Designing a minibinder for the IMPG2 SEA domain

How can a small helical protein cover a surface where hydrophobic side chains lie among hydroxyl groups, charges and exposed backbone? Burying nonpolar groups is generally favorable, but polar groups that lose their water need new partners. This is the problem posed by a site made of helices, strands and loops on the SEA domain of mouse interphotoreceptor matrix proteoglycan 2 (IMPG2). All structures and binding outcomes here are computed predictions, not experimental measurements.

Target sequence: AEQIAEFSIQLLGKRYSEELRDPSSALYRLLVEEFISEVEKAFTGLPGYKGIRVLEFRAPEENDSGIDVHYAVTFNGEAISNTTWDLISLHSNKVENHGLVEMDDKPTAVYTISN

Starting binder, 94 residues: MSKEEKEERKERRLILAEFLKKTLEEMEGKSPEERLKLLEEKRKELEKKGFTAEDVVDMVKFNLQNPPPDPLEGFFIFIIALRLIELFEEAERQ

Each variant is made from, and compared with, the parent sequence, meaning the best design so far.

1. What does L72Y do in binder helix 4? Computed binding stays about the same, and the parent sequence is kept. Leu72 rests against target Tyr111. The variant, with its larger and more polar tyrosine, cannot be placed reliably on the target, so its contacts offer no explanation.

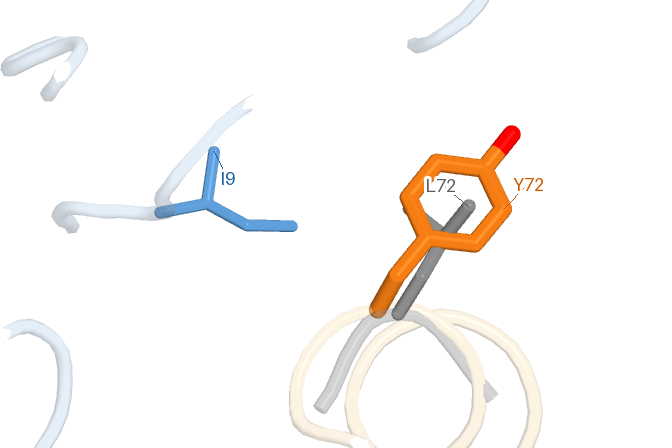
L72Y near target Ile9, with the old binder laid onto the new pose, the old side chain in gray, the new one in orange and the target residue in blue. Throughout, dashed lines are the polar contacts of just the one model drawn; only those that persist from model to model count as bonds in the text.

2. How does F75W+F78H fare in the same helix? It underperforms in silico and is dropped. Binder Phe75 lies against target Ile9 and Phe43, and binder Phe78 against target Leu87 and His91. The variant's pose is uncertain. Tryptophan's bulk or histidine's polarity may disturb this largely nonpolar packing, but neither substitution is tested alone.

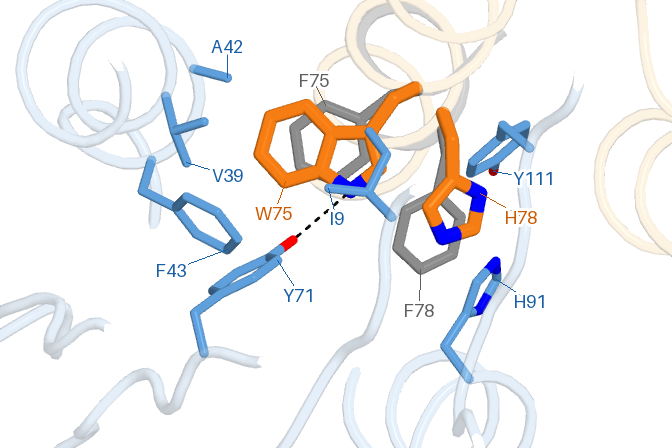
F75W+F78H among target Ile9, Val39, Ala42, Phe43, Tyr71, His91 and Tyr111.

3. Does shortening an acidic side chain in helix 4 with E86D matter? Predicted binding hardly moves, so Glu86 stays. The glutamate touches target Pro47 and Thr84 and hydrogen-bonds to Ser81, its backbone, and Thr84. Aspartate keeps the side-chain bonds but gives up the packing and the backbone bond. Gains elsewhere, such as binder Phe76 meeting target Val39, may offset the losses.

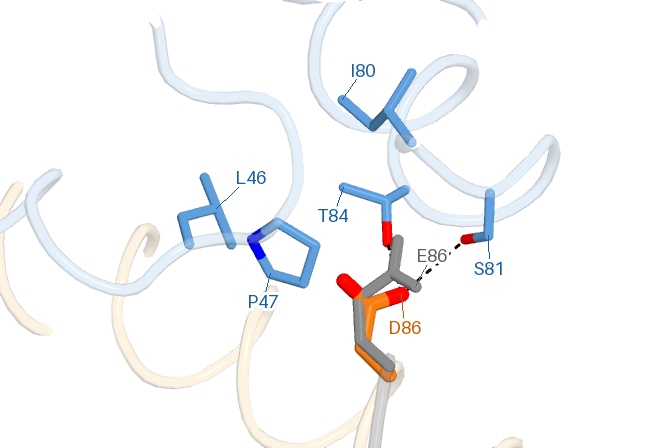
E86D beside target Leu46, Pro47, Ile80, Ser81 and Thr84.

4. What follows from P71L, early in helix 4? Computed binding goes down, and the substitution is discarded. Pro71 contacts target Val110, whereas the leucine variant has no dependable pose. Proline is compact and often suits the start of a helix, so a longer side chain may fit less well here.

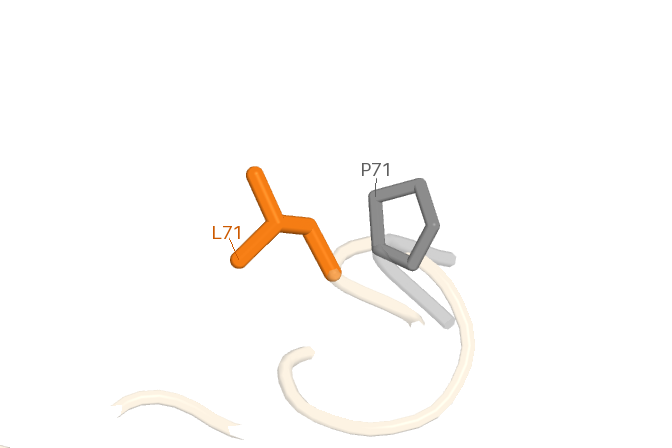
P71L, with the old binder laid onto the new pose and no target residue near enough to draw.

5. And P71I at the same position? This variant is a poorer predicted binder, so proline remains. Again the placement is too uncertain to say what replaces the contact with target Val110. Leucine and isoleucine branch differently yet both do worse, suggesting that their shared bulk may be the difficulty.

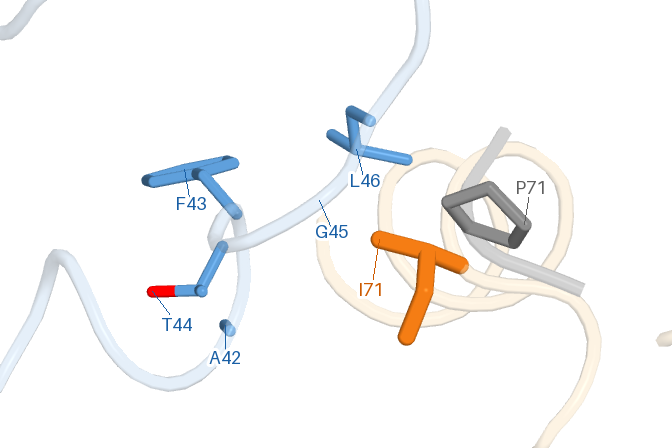
P71I with target Ala42, Phe43, Thr44, Gly45 and Leu46, the old binder laid onto the new pose.

6. What happens when F75M replaces a ring in helix 4 with a flexible chain? It is predicted to boost binding and enters the parent sequence. Phe75 contacts target Ile9 and Phe43, while Met75 contacts target Ile9 and Val39. Binder Pro71 and Leu72 now also reach Ile9, although binder Glu89 loses its hydrogen bond to target Ser81. Methionine may adapt to this hydrophobic patch and let its neighbors settle closer.

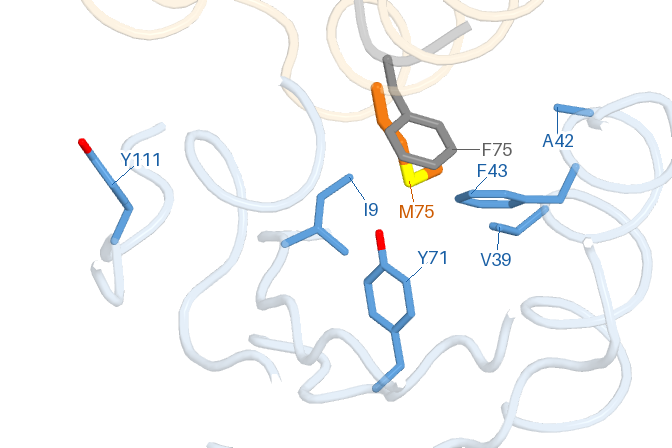
F75M among target Ile9, Val39, Ala42, Phe43, Tyr71 and Tyr111.

7. What is the effect of trimming two helix 4 residues with P71G+I79V? The variant performs about as well as the parent sequence in silico and is not adopted. Pro71 sits against target Ile9 and Leu12, while glycine only grazes Ile9. Valine preserves the contacts of Ile79 with target Ala42, Phe43 and Leu46, and the backbone of binder Leu64 gains a hydrogen bond to target Lys94. Smaller residues seem tolerated, though opposing effects could be cancelling.

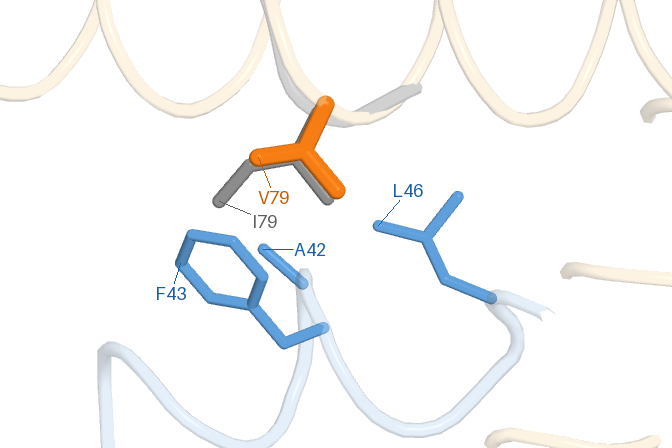
I79V beside target Ala42, Phe43 and Leu46.

8. Does adding a hydroxyl to helix 4 with F76Y change anything? Computed binding is essentially level, and Phe76 is retained. Phenylalanine leans on target Glu38 and Ala42. Tyrosine keeps the Ala42 contact and hydrogen-bonds to the side chain and backbone of Glu38, while binder Leu72 loses touch with target Ile9. The new bonds may only repay the cost of taking polar groups out of water.

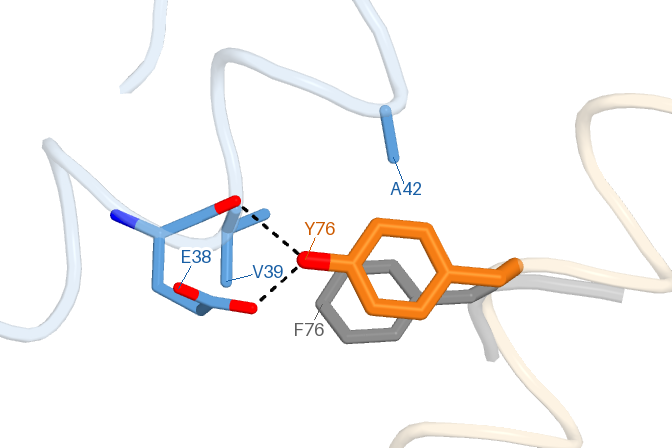
F76Y beside target Glu38, Val39 and Ala42.

9. How does L64F in helix 3 compare? It makes little difference to predicted binding, leaving the parent sequence as it is. Leu64 meets target Leu90 and His91, and phenylalanine extends to Ala109 as well. Other contacts appear, including binder Phe78 with target Tyr111, but the broader footprint brings no clear advantage.

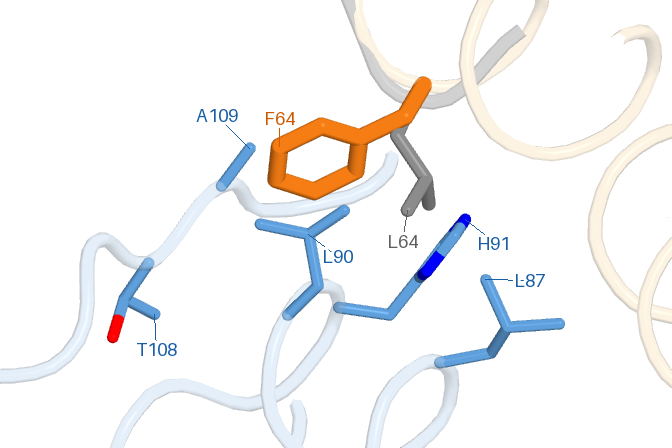
L64F with target Leu87, Leu90, His91, Thr108 and Ala109.

10. What about E89H, late in helix 4? Computed binding holds roughly steady, and Glu89 stays. Its hydrogen bond to target Thr83 gives way to histidine packing against that residue, perhaps an even exchange. Elsewhere, binder Pro32 and Arg35 reach target Lys41, with the arginine bringing like charges close together.

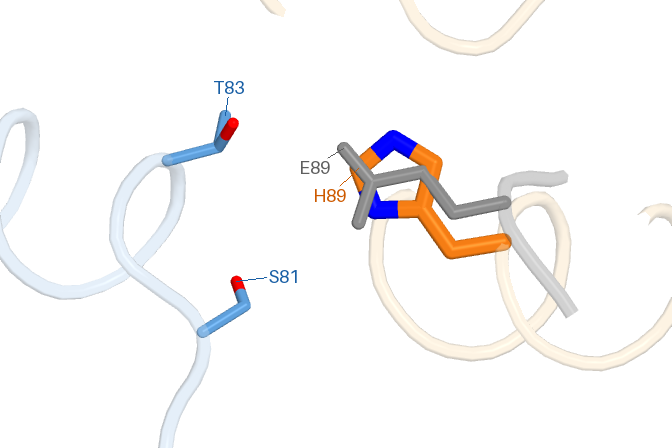
E89H beside target Ser81 and Thr83.

11. What comes of removing a charge from helix 4 with R83Q? The variant outperforms the parent sequence in silico and replaces it. Arg83 only brushes target Gly45 and Leu46, whereas glutamine settles against both. A shorter, neutral side chain is plausibly easier to accommodate on this uncharged loop.

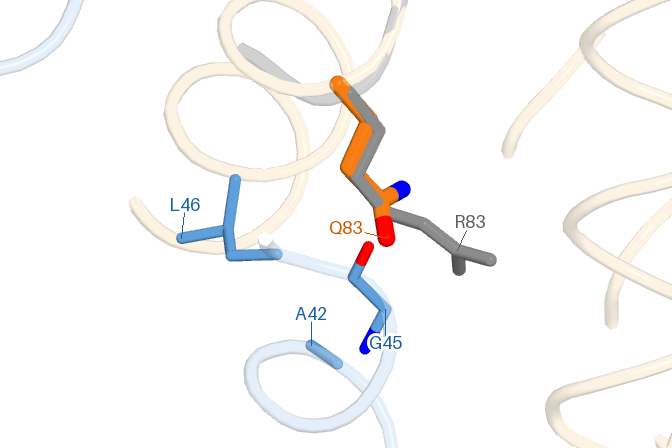
R83Q near target Ala42, Gly45 and Leu46.

12. How does A17I+Q83R, in helices 1 and 4, turn out? It is predicted to diminish binding and is set aside. Binder position 17 has no lasting target contact with either residue. Gln83 lies against target Gly45 and Leu46, while arginine hydrogen-bonds to the Gly45 backbone and touches Leu46 and Pro47. Binder Glu86 loses its own Pro47 contact. Variant 11 points to arginine as the likely cause despite its hydrogen bond, though A17I may contribute.

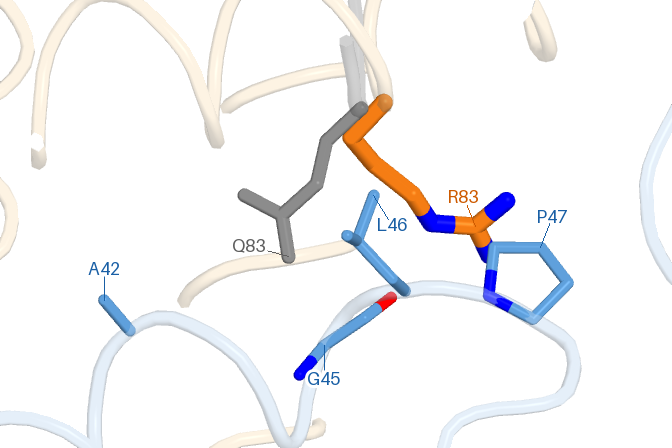
Q83R near target Ala42, Gly45, Leu46 and Pro47.

13. Does moving a side-chain branch with L64I matter in helix 3? Computed binding goes up, and Ile64 is carried forward. Both isomers contact target Leu90 and His91, so the contacts do not explain the gain. Since the larger phenylalanine changes little here, shape may count for more than size.

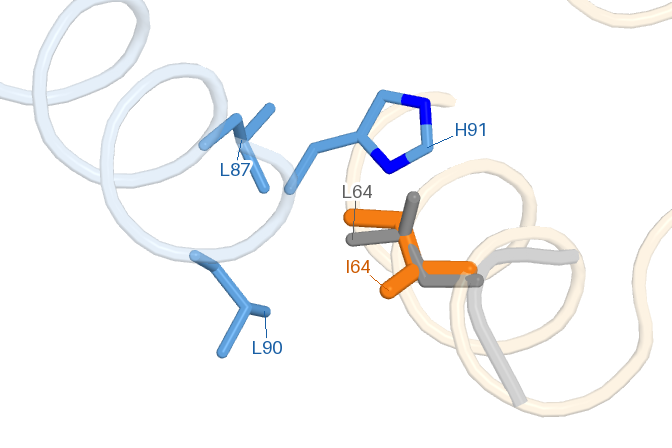
L64I beside target Leu87, Leu90 and His91.

14. What does V57S do, earlier in helix 3? It yields a poorer predicted binder, so Val57 is kept. Valine nestles against target Leu87, which serine scarcely reaches. The small polar side chain probably leaves that leucine less well covered.

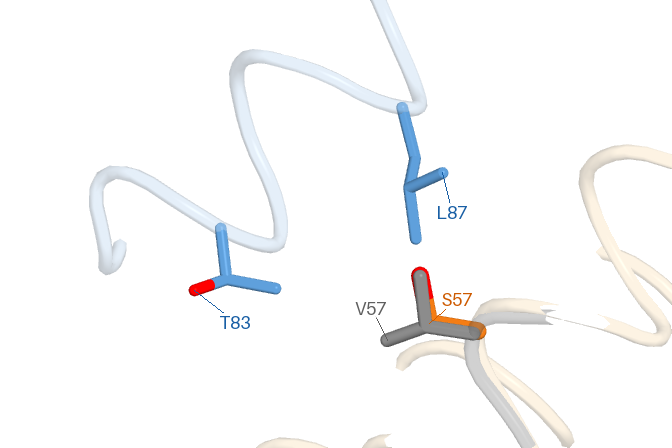
V57S near target Thr83 and Leu87.

15. How does the design respond to F78Q in helix 4? Computed binding goes down sharply, and the variant is rejected. Phe78 presses against target Ile88 and His91. Glutamine hydrogen-bonds to His91 but loses that packing. Binder Pro71 and Leu72 also part from target Ile9, and Pro71 from target Leu12. The ring appears to help seat this stretch of helix in a way that an amide cannot.

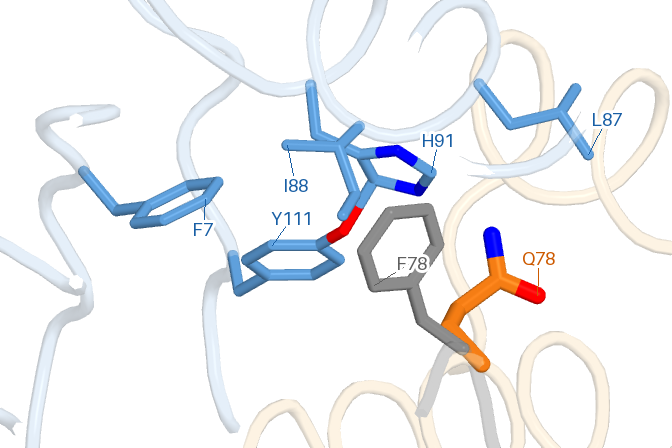
F78Q among target Phe7, Leu87, Ile88, His91 and Tyr111.

16. What results from E25K+Q83I, in helices 1 and 4? The variant is a better predicted binder, and both substitutions are kept. Binder position 25 makes no persistent target contact before or after. Isoleucine retains the contacts of Gln83 with target Gly45 and Leu46 but lacks its hydrogen bond to the Ala42 backbone, and binder Ile79 no longer touches Leu46. A nonpolar side chain may suit this loop better, although the two substitutions are not separated.

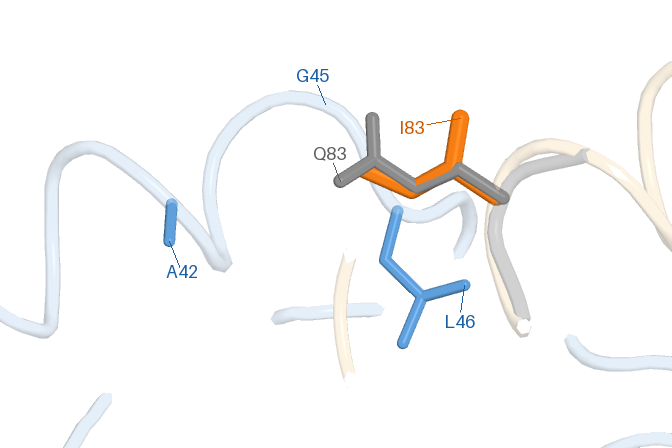
Q83I near target Ala42, Gly45 and Leu46.

The best design overall is variant 16, which carries E25K+L64I+F75M+R83I relative to the start. It far outperforms the starting binder in silico, and its interface is predicted with confidence.

Final sequence: MSKEEKEERKERRLILAEFLKKTLKEMEGKSPEERLKLLEEKRKELEKKGFTAEDVVDMVKFNIQNPPPDPLEGMFIFIIALILIELFEEAERQ

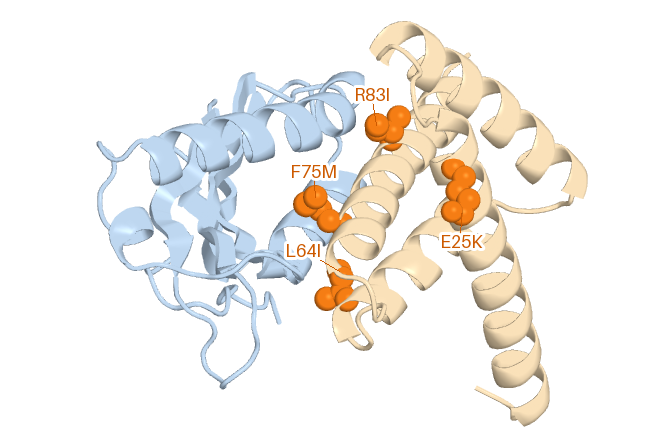
The whole final complex, with the target in pale blue, the binder in pale orange and side chains that differ from the start as orange spheres.

What, then, does this target want from a binder? The predictions favor a hydrophobic face on helices 3 and 4, bordered by hydrogen bonds. On helix 4, they favor keeping aromatic Phe78 against target Ile88 and His91, and placing flexible Met75 against target Ile9 and Val39. Binder Phe76 and Ile79 cover the region around target Ala42, while Leu82, never varied, spans target Leu46, Thr84, Leu87 and Ile88. Binder position 83 does better uncharged against target Gly45 and Leu46, with isoleucine in the best design.

On helix 3, the predictions favor nonpolar Val57 on target Leu87 and branched Ile64 on target Leu90 and His91. At the polar border, binder Glu86 and Glu89 bond to the hydroxyl-rich patch of target Ser81, Thr83 and Thr84, and they tolerate aspartate and histidine, respectively.

The predictions argue against polar replacements at binder positions 57 and especially 78, bulky aliphatic residues at 71, arginine at 83, and the F75W+F78H pair. Extra hydrogen bonds or contacts do not by themselves promise better computed binding, least of all when they come at the cost of hydrophobic packing.